The starting design was an 87-residue minibinder that lay across a β-sheet of its target, a VOC domain-containing protein from Actinomycetes. Its third strand paired with a target strand, while its first helix covered the face of the sheet. All structures and outcomes described here were predicted by computation, and no binding was measured.

Target sequence: MAVGRLRAVAVDCADPVALADFWVRVAGAETVFSSPQFVALNAGGMWVTLVRVAEYAPPTWPDGDRPKQFHFDLSVDDLDAAEAEAVALGAVKAAEQPAPDRWRVFLDPAGHPFCLSTQIPD

Starting binder sequence: GLPILIVEVDEDGRVIAAEYHDPNGEVIEGKAAAIDVSDPEEAYPLVAWLNEMLAEDGESDFEAVIEGDASPALKRRVRRTIKRLMQ

Computed backbone of the complex, before any changes:
């Protein structure tokens, strides 16, 4: 028996509203509640809350003092097309790409790494 | 005093905006996508936001005021439901 049900993920950032604009466009998330300190998105039935933290410092991936703890993976059909669209919307392609023919790493506007991948079953 | 939550509802009693007035007089505004608080799943974003605001102030209670186009009876129901969700 599980202790509970995983229903929501919270993401720290400096600017929840700006970060929400990105994830709405990139992942098709829907903004359900919005304020300067806190935005709640729904992405395919999962709650994603964007929480402003004081003196926010982004992760340092792949190296550095603030390693990522976990990241979002987005299922895509075509890596080149998806990359071009994500970059146009404000994603930054990471310098390190361990498996660029299968998945690619980007940073969102808050500096969180995320992946576009053709390897995730739908 | 207690923080004051002012909630604006449409004619069907759905939440479209909220204001959190902290004990020091700071006002924080939020906008909502017509949330039906009678559905706990729809209400979660409002509950989560209010918990964040109360936690920042070290508060566990609040006053709630419902404004907008809904009937007085519906506004009373919305207020009661929000208070229940926050218990």

Binder K31 and A33 made backbone hydrogen bonds to target S34 and V32, respectively. From the helix, Y44, P45, A48 and W49 covered a largely hydrophobic target patch that included V32, F33, F38, A40 and W47, and binder E41 formed a salt bridge with target R7. Each trial was built on the best design so far, called the baseline, and compared with it.

Trial 1 made K31L and A32Y in the pairing strand, where K31 had bonded to the target S34 backbone and A32 had rested on target F33. The pair was predicted to destabilize the complex severely, and the binder could no longer be placed reliably. Tyrosine may have crowded the paired strands, though there was no trustworthy structure in which to check.

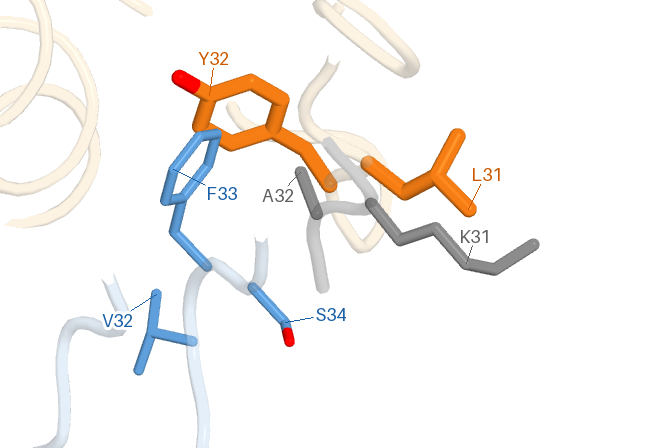
K31L and A32Y are shown near target V32, F33 and S34, with old side chains gray, new ones orange and target residues blue. Each close-up shows one of several predicted models, with close polar atoms joined by dashes; only those that persist from model to model count as bonds in the text.

Trial 2 combined K31R, at the same hydrogen-bonded position, with Y44F, whose tyrosine had touched target A8 and W47. Predicted stability was essentially unchanged, so the baseline stayed. R31 kept the backbone bond, and F44 kept both contacts while adding target T49. The tyrosine hydroxyl therefore seemed dispensable.

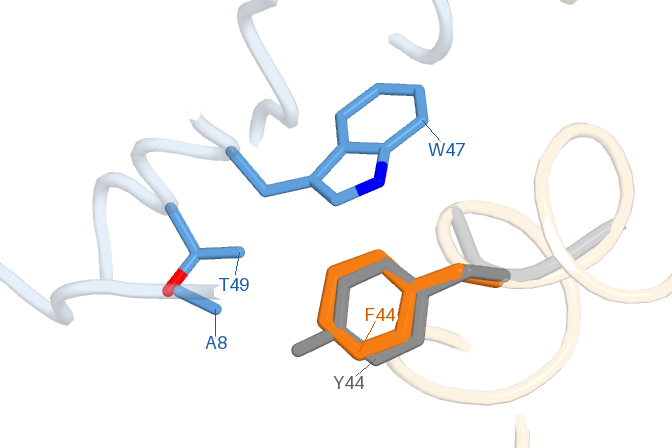
Y44F is shown with target A8, W47 and T49.

In trial 3, E29F replaced a glutamate that only grazed target S34, S35 and P36, and A32V enlarged the alanine on target F33. These changes were predicted to destabilize the complex. Both new residues had the same neighbours as before, but binder I35 lost target V32 and binder L46 lost target F33. Extra bulk in the strand may have shifted the binder on the sheet.

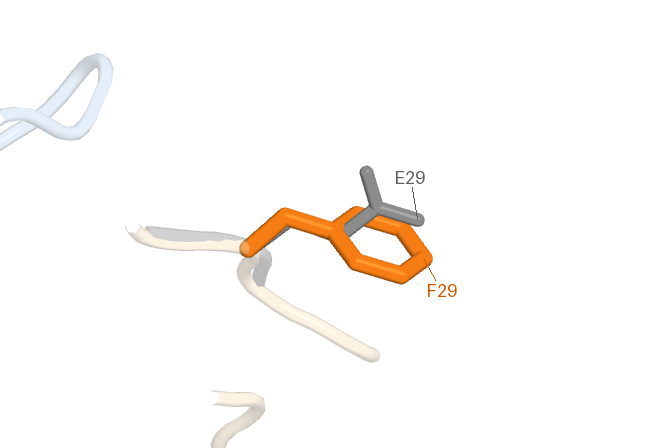
E29F is shown, with no target residue close enough to draw.

Trial 4 brought I28E, P45H, L46K and A48L. On the target, I28 had touched Q37, P45 had nestled among V32, A40 and W47, L46 had met F33, and A48 had met F38. A large destabilization was predicted, with no dependable binding mode. Placing charged or polar groups against a hydrophobic surface was a likely cost, but no single change could be blamed.

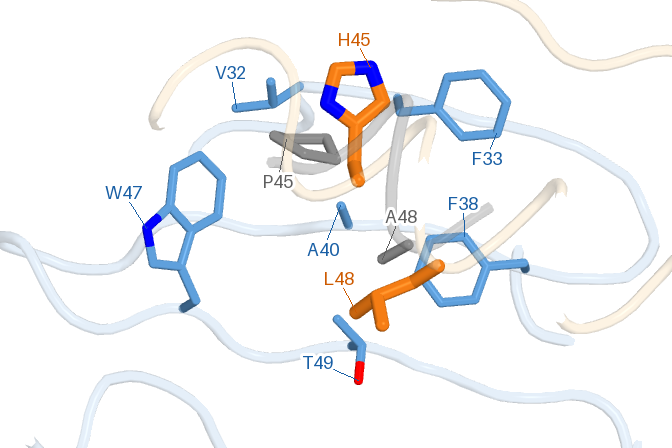
P45H and A48L are shown among target V32, F33, F38, A40, W47 and T49.

Trial 5 made I28Y beside target Q37, E29A at the interface fringe, A33Q against target V32, and Y44K over target A8 and W47. The set was predicted to destabilize the complex. The first three positions retained their contacts, whereas K44 lost both partners and came near target R5. Trading an aromatic contact for repulsion between positive charges was a plausible cause.

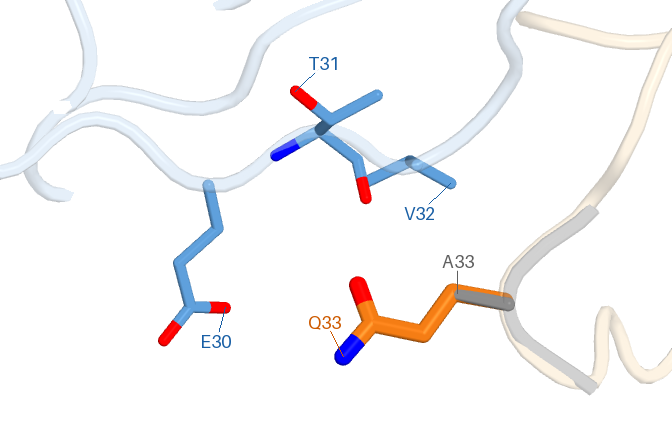
A33Q is shown beside target E30, T31 and V32.

Trial 6 paired G30N with A33L. The glycine had lightly brushed target F33, S34 and S35, and the alanine had both touched and hydrogen-bonded to target V32. The prediction was a strongly destabilized complex, with the binder's position uncertain. Strand pairing may have depended on glycine's small size or backbone freedom, although the leucine could also have contributed.

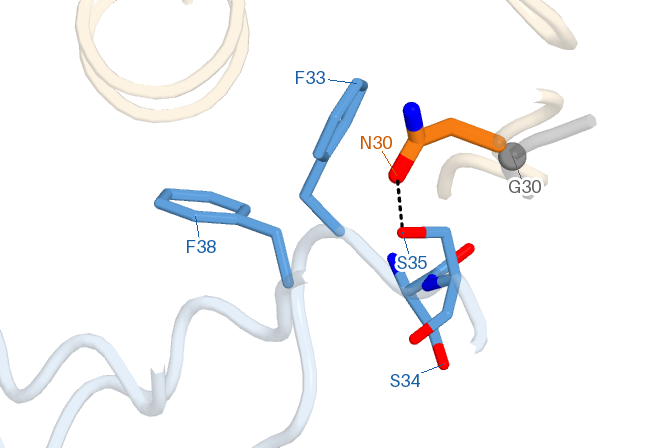
G30N is shown with target F33, S34, S35 and F38.

Trial 7 joined K31R, opposite target S34, to W49F. The tryptophan had lain against target F33, S35 and F38, with a hydrogen bond to S35. This pair was predicted to stabilize the complex, and both changes entered the baseline. R31 kept its backbone bond, and F49 held F33 and F38 while giving up S35. Binder L46 lost target F33, but binder A18, E52 and M53 gained target F33, V51 and Q37, respectively. The smaller ring may have let the binder settle closer, though neither change was tested alone.

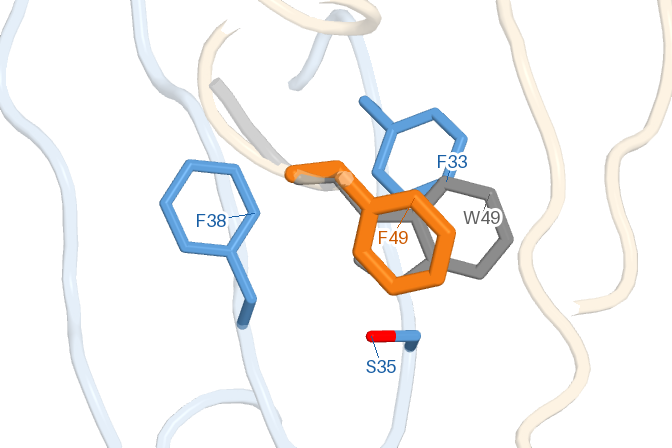
W49F is shown against target F33, S35 and F38.

Trial 8 introduced G30I, at the glycine skimming the target strand, and I35F, at a loop residue touching target V32. Together they were predicted to destabilize the complex. I30 reached target F33, as did binder P45 and L46, while binder A18 lost it. F35 found no steady partner, and binder A33 and P45 no longer packed against target V32. The interface seemed to have tipped toward F33 at the expense of V32.

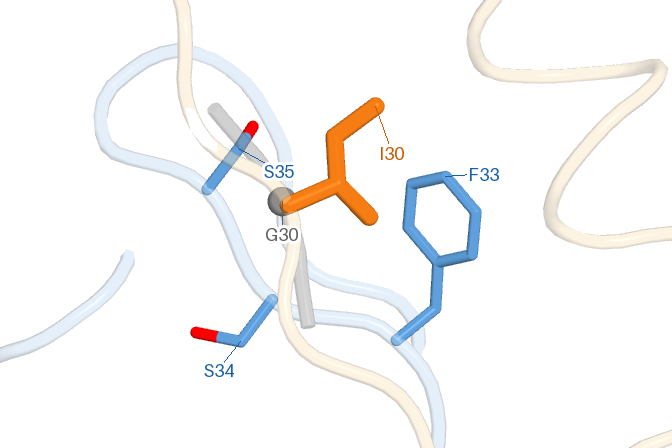
G30I is shown next to target F33, S34 and S35.

In trial 9, A32F changed the alanine on target F33, and E52I changed the glutamate lying across target F38 and V51. The complex was predicted to be greatly destabilized. Both new side chains retained those partners, yet binder A18 lost target F33, and binder A33 and I35 lost their packing with target V32. As in trial 3, bulk at binder position 32 may have pried neighbouring contacts apart.

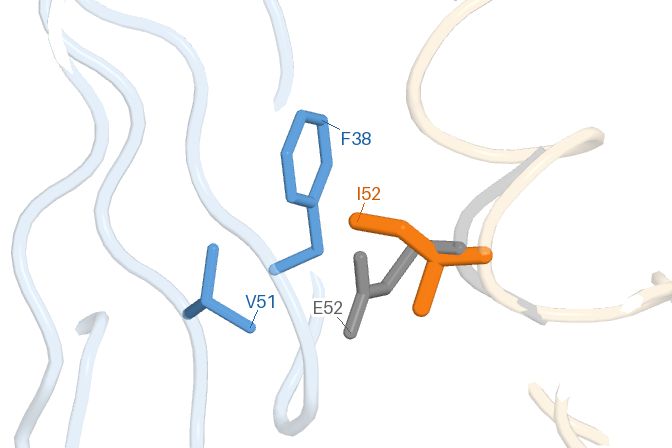
E52I is shown with target F38 and V51.

Trial 10 comprised G1S, A34P, Y44F and E52R. Binder G1 and A34 had no steady target contact, Y44 touched target A8 and W47, and E52 touched target F38 and V51. The combination was predicted to stabilize the complex, and all four changes were carried forward. S1 and P34 still made no steady contact, F44 lay on target W47 and T49, and binder R52 kept only target V51. These contacts did not explain the gain. Proline may have stiffened the loop before the helix, but its effect was not isolated.

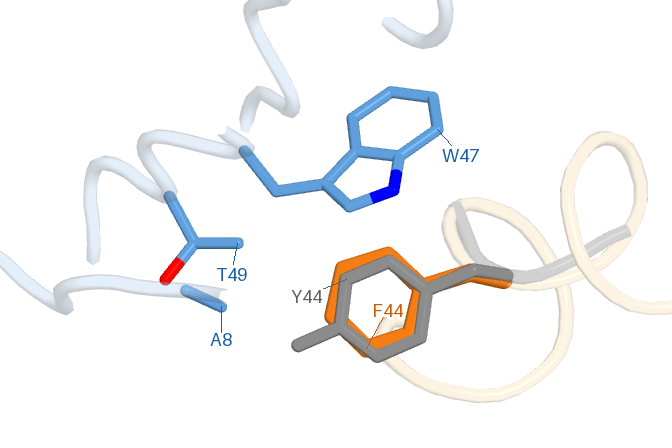
Y44F is shown beside target A8, W47 and T49.

Trial 11 made R31S, E41L, F44K and P45W. The old residues had supplied, in order, the backbone bond to target S34, the salt bridge to target R7, the ring on target W47 and T49, and the fit among target V32, A40 and W47. A severe destabilization was predicted. S31 kept the bond, but L41 and K44 had no steady partners. W45 spread over target F33, F38, A40, W47 and T49, while binder A18, I35 and F49 lost target F33, V32 and F38, respectively. The tryptophan probably won its contacts by displacing its neighbours.

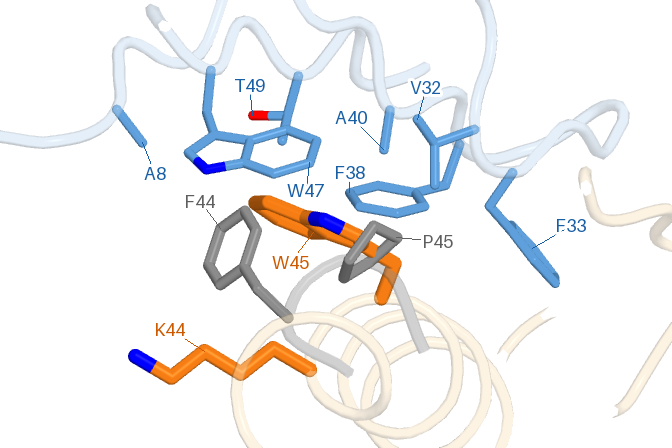
P45W and F44K are shown among target A8, V32, F33, F38, A40, W47 and T49.

Trial 12 altered both residues touching target Q37, through I28L and M53V, along with R31V in the pairing strand and P45E on the hydrophobic patch. These were predicted to destabilize the complex greatly, and no reliable arrangement emerged. Burying a carboxylate among target V32, A40 and W47 would be costly, which could explain part of the result.

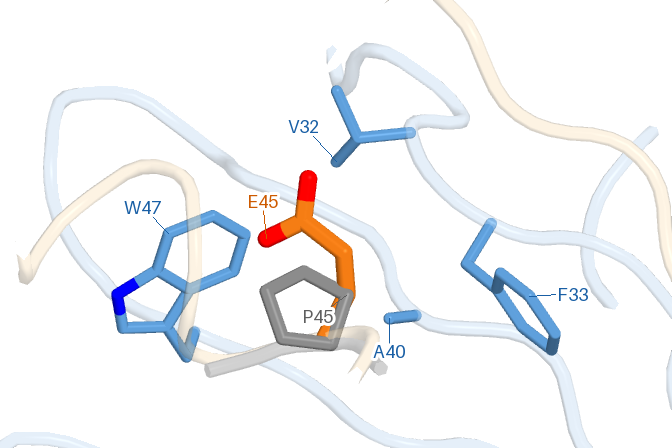
P45E is shown with target V32, F33, A40 and W47.

Trial 13 combined A18E, G30L, L46A and R52I. Binder A18 had rested on target F33, which G30 and L46 only brushed, and binder R52 had touched target V51. The complex was predicted to be far less stable, and its geometry was unresolved. Three of the changes surrounded F33, so added charge and redistributed bulk may have spoiled the space around that ring.

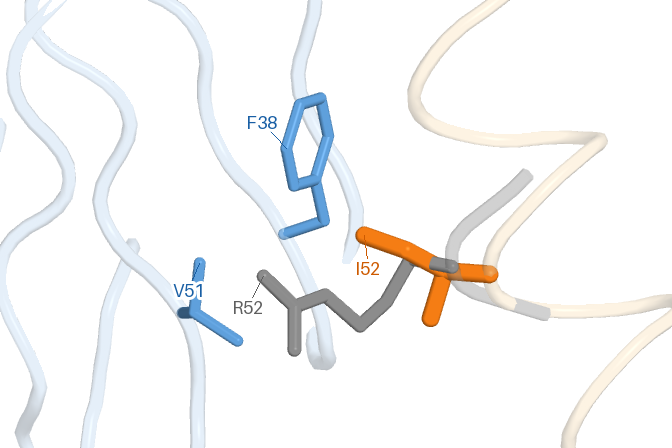
R52I is shown near target F38 and V51.

In trial 14, R31Q changed the residue bonded to target S34, and P45D replaced the proline on target V32, A40 and W47. The pair was predicted to destabilize the complex sharply, leaving no credible placement. Glutamine could in principle make the same backbone bond, so a charge on the nonpolar patch seemed the likelier problem.

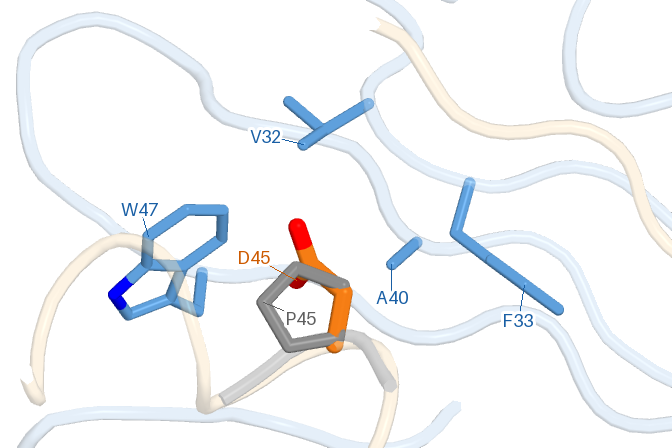
P45D is shown among target V32, F33, A40 and W47.

Trial 15 made A32I, A33F, P45L and E56D. In this baseline, binder A32 lightly touched target V32 and F33, A33 bonded to target V32, P45 occupied its hydrophobic site, and E56 just reached the target's R52. A large destabilization was predicted, without a well-defined complex. Three nonpolar residues had grown at once around target V32, suggesting overcrowding.

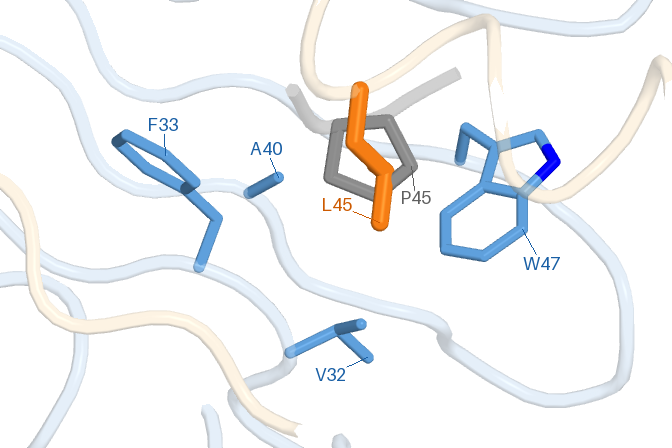
P45L is shown against target V32, F33, A40 and W47.

Trial 16 paired A33R, at the alanine on target V32, with R52Q, at the arginine on target V51. The changes were predicted to leave stability about the same and were not kept. R33 preserved the V32 interactions and added a salt bridge to target E30, while Q52 touched target F38 and V51. Binder position 33 could evidently accept a long side chain, and the salt bridge may have gained little in competition with water.

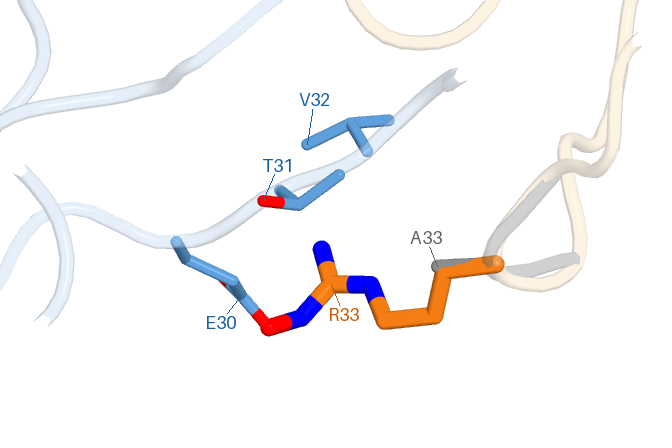
A33R is shown with target E30, T31 and V32.

Trial 17 made R31A, opposite target S34, and P45F, at the proline touching target V32, A40 and W47. This was predicted to destabilize the complex severely, and the binder's placement became unreliable. Since phenylalanine is hydrophobic, size or the loss of proline's backbone constraint seemed a better explanation than polarity, though R31A may have contributed.

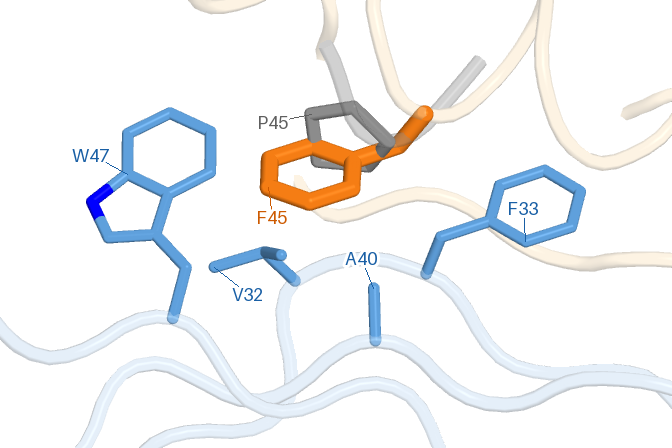
P45F is shown beside target V32, F33, A40 and W47.

The best design came from trial 10 and carried G1S, K31R, A34P, Y44F, W49F and E52R. Its interface was modelled with confidence, and its complex was predicted to be far more stable than the starting one.

Final binder sequence: SLPILIVEVDEDGRVIAAEYHDPNGEVIEGRAAPIDVSDPEEAFPLVAFLNRMLAEDGESDFEAVIEGDASPALKRRVRRTIKRLMQ

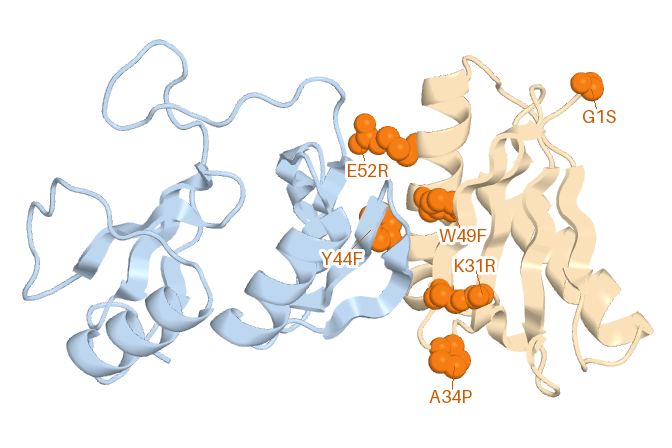
The whole final complex is shown with the target pale blue, the binder pale orange and the side chains that differ from the start as orange spheres.

The predictions favored a binder that paired its backbone with target V32 and S34 and fitted closely over the adjoining hydrophobic patch. Binder positions 31 and 33 supplied the hydrogen bonds, with lysine or arginine tolerated at 31 and alanine or arginine at 33. Positions 30 and 32 did best as glycine and alanine. In the helix, the favored residues were an aromatic at 44 for target W47, proline at 45 among target V32, A40 and W47, and phenylalanine at 49 for target F33 and F38. Binder A18, I28, I35, A48 and M53 added nonpolar packing, E41 paired with target R7, and position 52 accepted long polar or charged side chains.

The predictions argued against enlarging binder positions 30 or 32, putting lysine at 44, or bringing charge onto the hydrophobic patch. Above all they favored keeping P45, since every design that replaced it was predicted to be far less stable. Changes always came in groups, so these preferences were inferred from recurring patterns, but they pointed to a close fit around target V32 and F33 mattering more than added bulk.